Fitting a Two-Helix Minibinder to RsbR

This site poses a problem of mixed chemistry. Its helices expose leucine, valine and methionine side chains that suit a hydrophobic partner, but among them lie charged and polar groups that are costly to cover without supplying hydrogen bonds. The target is the RsbT co-antagonist protein RsbR from Acidobacteriaceae, possibly just one domain of it. All structures and binding changes here are computed predictions, with no measurement to confirm them.

Target sequence: MAKEAAPARVMESVATILEAEAESTIAEWLERVQVEPRIVGIPMEDAERSAHLPQLFRDLVSRLRYPLPLGTHALVSRAASEHGEIRQRQGYSAAMLVEESRMLQVSIFQTLQNNLNKVDFSLLLVGVMAIADEVDSQLAQAMTRFVAVSSHHPTDAEGLRIGPAAEGRA

Starting binder, 77 residues: HLSKEELIEQLEEAIEILDDMIDEFEEPIEALENSPDADSEDVQRLIRAFRFIVESLEGVKAKIEEYIEELEEEMES

Computed backbone of the complex, before any changes:
Amino acid sequence: MAKEAAPARVMESVATILEAEAESTIAEWLERVQVEPRIVGIPMEDAERSAHLPQLFRDLVSRLRYPLPLGTHALVSRAASEHGEIRQRQGYSAAMLVEESRMLQVSIFQTLQNNLNKVDFSLLLVGVMAIADEVDSQLAQAMTRFVAVSSHHPTDAEGLRIGPAAEGRA
Amino acid sequence: HLSKEELIEQLEEAIEILDDMIDEFEEPIEALENSPDADSEDVQRLIRAFRFIVESLEGVKAKIEEYIEELEEEMES
Repeated sequence: MAKEAAPARVMESVATILEAEAESTIAEWLERVQVEPRIVGIPMEDAERSAHLPQLFRDLVSRLRYPLPLGTHALVSRAASEHGEIRQRQGYSAAMLVEESRMLQVSIFQTLQNNLNKVDFSLLLVGVMAIADEVDSQLAQAMTRFVAVSSHHPTDAEGLRIGPAAEGRA
Repeated sequence: HLSKEELIEQLEEAIEILDDMIDEFEEPIEALENSPDADSEDVQRLIRAFRFIVESLEGVKAKIEEYIEELEEEMES
């Protein structure tokens, strides 16, 4: 009997597109960010501004290749949390954090739109939902850490840290 | 770091961005629901996908609202 591969093959084709197009998607995202009035007030090198995105894409590709039920709260992303803390220290506002995530989703969906000939339309919708779910989960985690460090002293982020010696490990 | 009032103001602005995003997805839903083909299975699948995206954004918004509530309670105590 032929093996059943339809669900894995669907998610694999979306995952393969995103993995193959990650650099171009990040480049397109950088162009959007650089003309967004809310963000341009914080000057930053392109490599620093996009430093979190390679890991975000790997996490997203992994999510698509090893799918979890939509709406699963269990996806803990250390990279997303670290990004939220870094953006807070860089002077981003909470709204700028949301705006960056919004532009990232637009860039990802544009990449999928440019590659529609490689994916069945009905199977694409499952991928789109999984992408939105993952990106929004990562934004929520980034925001959680952003809020935590905004309302606490940076050296007190873990609740047990005092003094400069403890900070030197980071 | 930010005062609690300053942080609440930033979080309220973030919610405004999320509300704008939600509206952008709700407009296509309304258009699809009013279309001649609204009852077709393909259109209903698309409506359900857009509604899921809205629900995902509403989840982020709800988490931010929880932080605002926590900050407001801390200011009252």

Every mutation is in the binder. Each mutant is made from, and compared with, the best design so far, called the template.

Q: In the binder's second helix, Ser56 hydrogen-bonds to target Asp136, while Tyr67 hydrogen-bonds to target Thr144 and rests against it and Val147. Are S56N and Y67S together predicted to make the binder less effective?

A: Yes, less effective, so the template stays. Asn56 still touches Asp136 and Ser67 still touches Val147, but both hydrogen bonds disappear. Serine is probably too short to replace the ring, and asparagine may be poorly oriented for the carboxylate. Either mutation could be responsible.

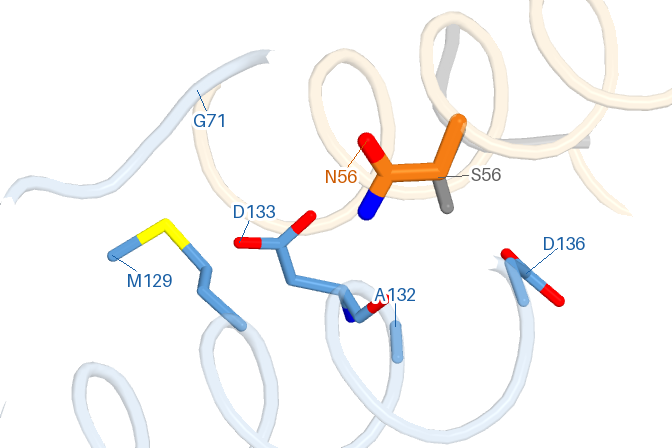
S56N near target Met129, Ala132, Asp133 and Asp136, with the old side chain gray, the new one orange and target residues blue. Throughout, dashed lines are the polar contacts of just the one model drawn; the text counts only contacts that most of the models share.

Q: Binder Phe25, in the first helix, has no steady contact with the target. In the model, does F25W help or hurt?

A: It helps, and this mutant becomes the template. Trp25 just grazes target Phe109. Elsewhere, binder Ile53 settles against target Ala132, and binder Glu13 loosens from target Ala95. The larger ring may adjust how the helices sit, since so faint a direct contact hardly explains the gain.

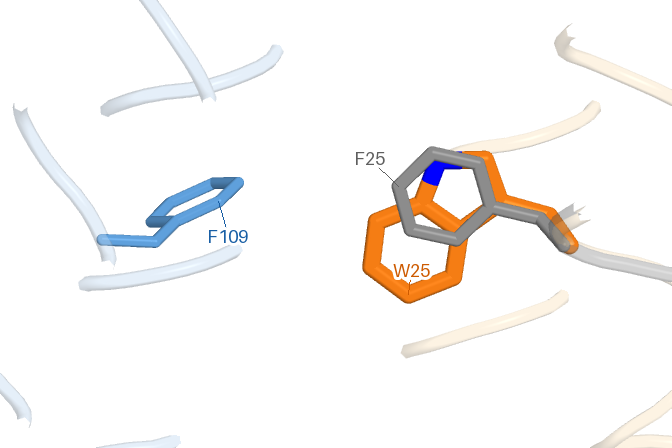
F25W beside target Phe109.

Q: On the binder's second helix, Leu46 lies against target Leu125, and Tyr67 contacts target Thr144 and Val147, with a hydrogen bond to the threonine. Is L46M with Y67H a predicted upgrade?

A: Yes, an upgrade, and both mutations enter the template. Met46 reaches target Phe121 as well as Leu125, plausibly because its flexible chain can follow that hydrophobic surface. His67 preserves the tyrosine's contacts and hydrogen bond with a smaller ring. Binder Leu7 and Leu11 also gain contact with target Val147 and Met143 respectively, although binder Ile53 eases away from Ala132. The credit cannot be divided between the two mutations.

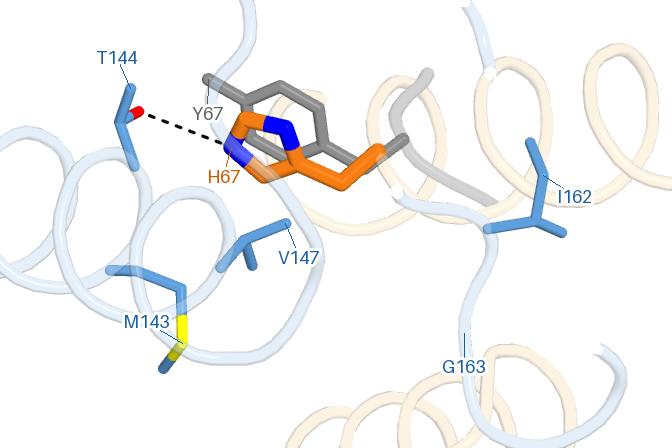
Y67H with target Met143, Thr144 and Val147.

Q: Binder Lys4, at the start of the first helix, makes no lasting target contact. What is the computed verdict on K4R?

A: Neutral. Binding is essentially unchanged, and the template stands. Arg4 finds no steady partner either, so one exposed positive charge apparently serves as well as another.

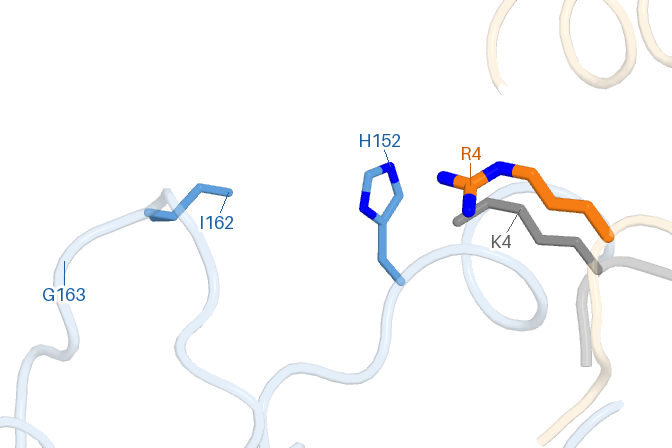
K4R with target His152, Ile162 and Gly163.

Q: Leu2, in the binder's N-terminal loop, forms a backbone-to-backbone hydrogen bond with target Ser150. Ile53, in its second helix, brushes target Val128 and Ala132. What do L2Y and I53Y do to predicted affinity?

A: They lower it sharply and are discarded. Tyr2 bonds to the backbone of target Tyr92, and the Ser150 link is gone. Tyr53 hydrogen-bonds to target Gln105 and contacts Phe109 and Ala132. These additions look attractive, but the lost backbone link or the strain of housing a bulky ring may outweigh them.

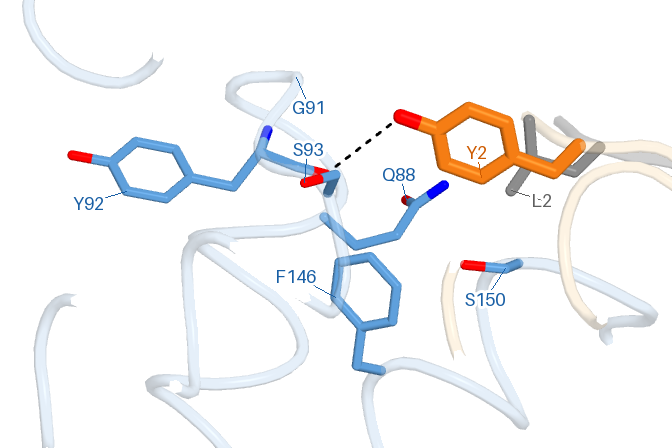
L2Y among target Tyr92, Ser93, Phe146 and Ser150.

Q: Binder Glu13, in the first helix, skims target Ala95. Binder Phe52, in the second, spans target Leu70, Met129 and Asp133. Say whether E13M with F52L raises predicted binding.

A: It doesn't; it lowers it greatly, and the template is retained. Met13 is as peripheral as the glutamate was, while Leu52 holds only Met129. The likelier cause is that leucine cannot bridge the target's helix and loop as the broad ring does, though neither mutation is tested alone.

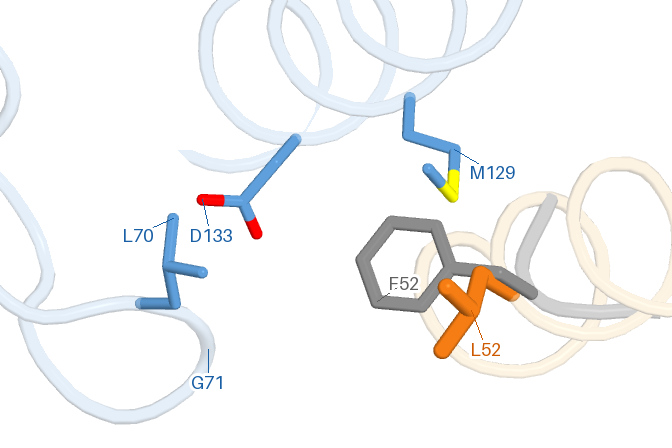
F52L with target Leu70, Gly71, Met129 and Asp133.

Q: His1, at the binder's N-terminal tip, lightly touches target Ser150, and Glu73, late in its second helix, has no steady partner. Are H1S and E73A predicted to make the binder less effective?

A: No; about equally effective, so neither is adopted. Ser1 lies against target His153, and Ala73 stays clear of the target. A contact made by a presumably mobile chain end seems to be worth little.

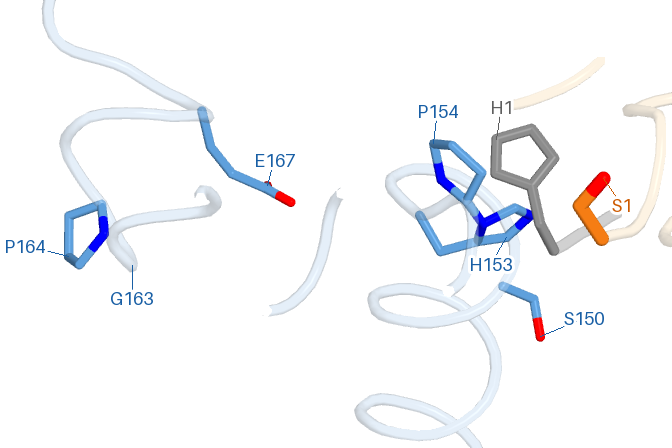
H1S near target Ser150, His153 and Pro154.

Q: Now H1S, at the tip that brushes target Ser150, is paired with I64V in the second helix, where binder Ile64 leans on target Met143. Is the pair expected to help or hurt?

A: Neither, and the template is unchanged. Ser1 again meets target His153. The shorter Val64 only grazes Met143, and binder Leu11 loses its contact with that methionine too. Slightly looser packing here appears tolerable.

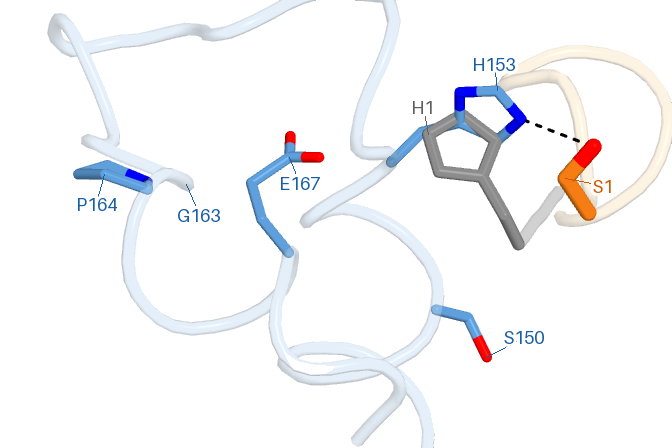
H1S with target Ser150, His153 and Pro164.

Q: Binder Trp25 skims target Phe109, while binder His67 hydrogen-bonds to target Thr144 and sits against it and Val147. Is W25M with H67L an upgrade in the model?

A: No, a downgrade, and it is set aside. Met25 has no steady target contact. Leu67 touches target Met143, Thr144 and Val147 but cannot form the hydrogen bond. Binder Lys63 also gains contacts with target Ala140 and Thr144, and binder Leu71 with Val147. The extra packing apparently fails to repay the loss of the tryptophan, the hydrogen bond or both.

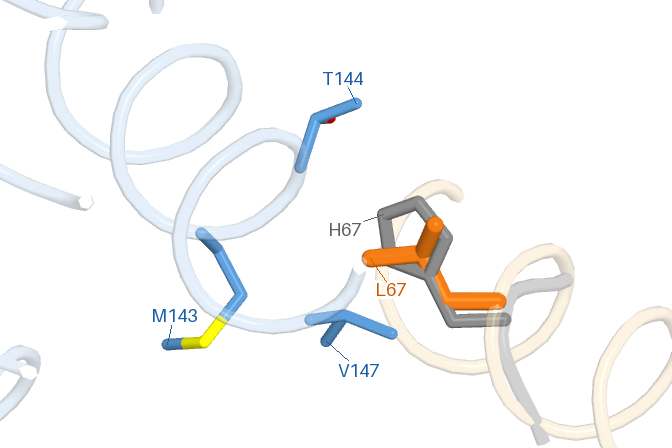
H67L with target Met143, Thr144 and Val147.

Q: Arg45, on the binder's second helix, makes only glancing contact with target Leu125 in this template. What is the predicted verdict on R45K?

A: Neutral, with binding about the same and no change of template. Lys45 makes the same light contact. Both side chains are long and positive, which seems sufficient at this edge.

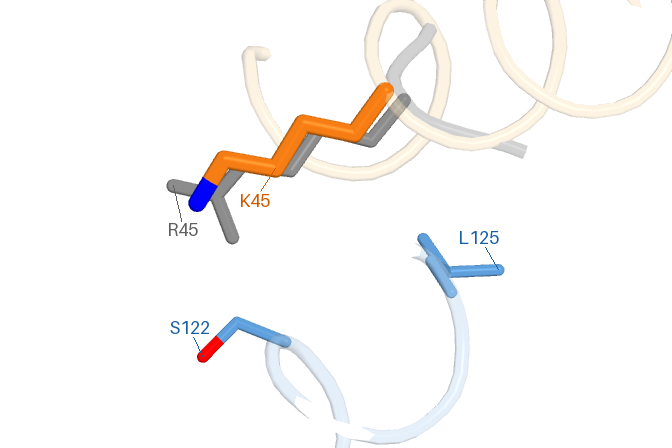
R45K near target Ser122 and Leu125.

Q: Ser3, in the binder's N-terminal loop, has no regular contact with the target. What does S3T do to computed affinity?

A: Nothing meaningful; affinity holds steady, and serine stays. Thr3 keeps a hydroxyl and adds a methyl group, which finds no target surface to settle against.

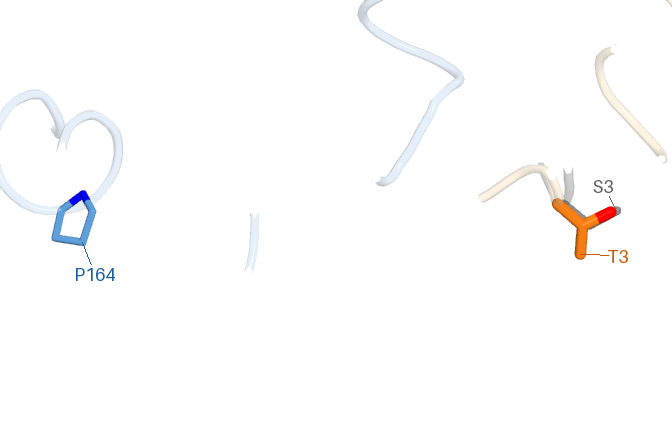
S3T with target Pro164.

Q: Gln10, in the binder's first helix, nestles against target Ser93 and hydrogen-bonds to the backbone of target Ala94. Say whether Q10R raises predicted binding.

A: It doesn't; it lowers it severely, and glutamine stays. Arg10 loses the hydrogen bond and merely brushes target Ser93, Ala94 and Ala95. The binder shifts, pulling its Leu7 off target Val147 and its Leu11 off Met143. Glutamine's neutral amide can both accept and donate hydrogen bonds, whereas arginine is longer and only donates. The amide therefore probably helps position the whole helix.

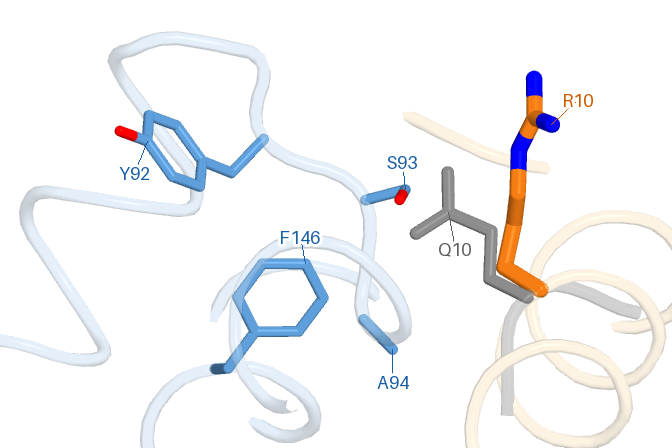
Q10R with target Tyr92, Ser93, Ala94 and Phe146.

Q: Neither binder Ser3, in the loop, nor binder Glu12, in the first helix, steadily touches the target. Are S3T and E12R predicted to make the binder less effective?

A: No; about equally effective, and the template stands. Both new residues remain out of contact. Since S3T alone is neutral, even the charge reversal at position 12 seems to matter little.

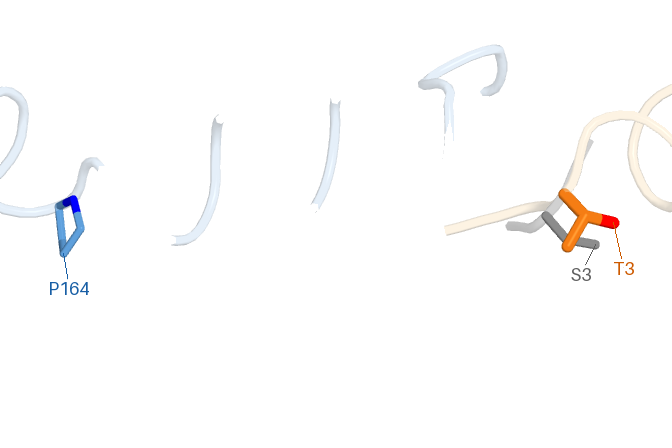
S3T, from the double mutant, with target Pro164.

Q: In the binder's first helix, Gln10 contacts target Ser93 and bonds to the Ala94 backbone, while Leu18 rests on target Val98. In the prediction, does Q10V with L18W help or hurt?

A: It hurts badly, and the pair is dropped. The mutant cannot be placed reliably on the target, so its contacts are unknown. Valine cannot make glutamine's side-chain hydrogen bond, consistent with the Q10R result, but tryptophan may also crowd Val98.

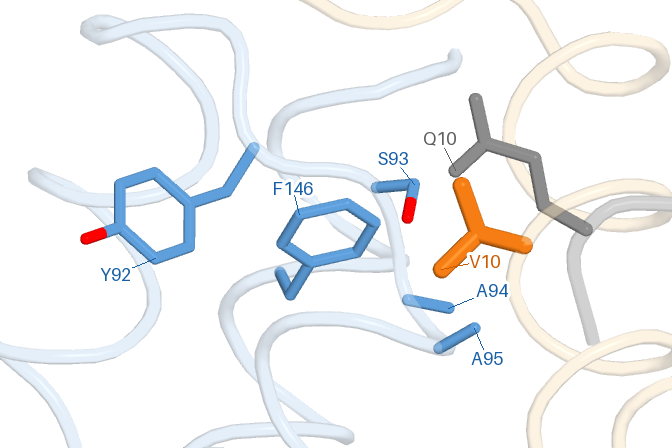
Q10V, overlaid on the template's pose, with target Tyr92, Ser93, Ala94 and Ala95.

Q: Binder Ile17, in the first helix, lies against target Val98 and Glu99. Binder Leu57, in the second, only just reaches target Asp136. Is I17V with L57H a predicted upgrade?

A: Yes, an upgrade, and this mutant becomes the template. Val17 keeps both contacts and adds target Ala95. His57 hydrogen-bonds to Asp136 through both side chain and backbone, and binder Ile53 returns to target Ala132. Giving a carboxylate a polar partner in place of a hydrocarbon is a plausible explanation, though the smaller valine may contribute by letting its helix sit closer.

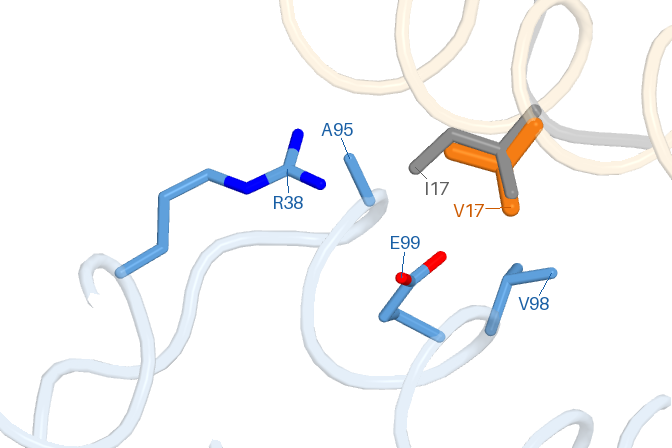
I17V with target Arg38, Ala95, Val98 and Glu99.

Q: Binder His1 brushes target Ser150, His152 and His153, and binder Leu7, in the first helix, fits against target Val147 and Ser150. What is the computed verdict on H1Q with L7Y?

A: Unfavourable, with much weaker binding, so the template is kept. Gln1 has no steady contact. Tyr7 retains the leucine's partners and adds a hydrogen bond to the Val147 backbone, but binder Leu2 loses its backbone bond to Ser150. Since position 1 tolerates serine, the bulky tyrosine is the likelier cause, perhaps by displacing the binder's loop.

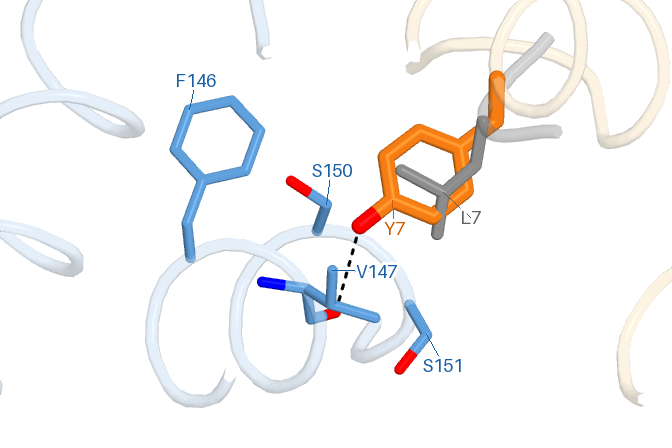
L7Y with target Phe146, Val147, Ser150 and Ser151.

The best design overall carries I17V, F25W, L46M, L57H and Y67H. It is predicted to bind far better than the starting design, with a confidently modelled interface.

Final sequence: HLSKEELIEQLEEAIEVLDDMIDEWEEPIEALENSPDADSEDVQRMIRAFRFIVESHEGVKAKIEEHIEELEEEMES

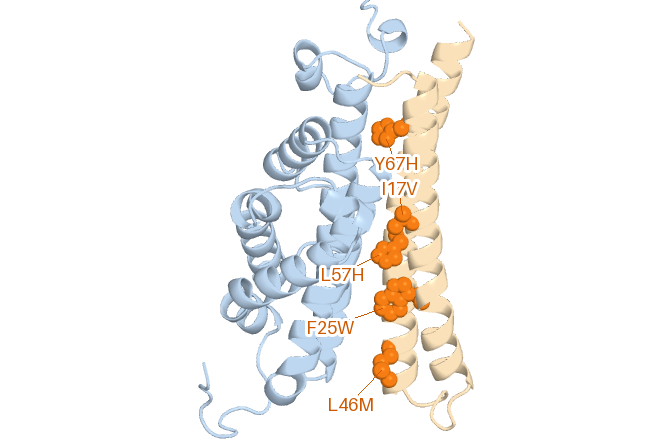
The final complex, with the target pale blue, the binder pale orange and side chains that differ from the start as orange spheres.

The predictions favor a hydrophobic face held by a few well-placed hydrogen bonds. On the binder's first helix, modest nonpolar side chains at 7, 11, 14, 17 and 18 cover target Val147, Met143, Ala94 and Val98, with tryptophan preferred to phenylalanine at 25. On the second, Met46 and Ala49 meet the target patch of Phe121, Leu125 and Met129, the ring of Phe52 reaches target Leu70, and aliphatic residues at 53, 60 and 64 meet target Ala132, Leu139 and Met143.

The favored polar links are binder Gln10 to the target Ala94 backbone, binder Ser56 and His57 to target Asp136, a hydrogen-bonding ring at binder 67 to target Thr144, and the binder Leu2 backbone to target Ser150. Only position 10 is tested alone, so the other links rest on paired mutations. The substitutions tried at binder positions 1, 3, 4, 12, 45 and 73 offer no predicted gain. The models argue against replacing Gln10, and more tentatively against shrinking Phe52, putting large aromatics at 2, 7, 18 or 53, and trading an established hydrogen bond for extra contact.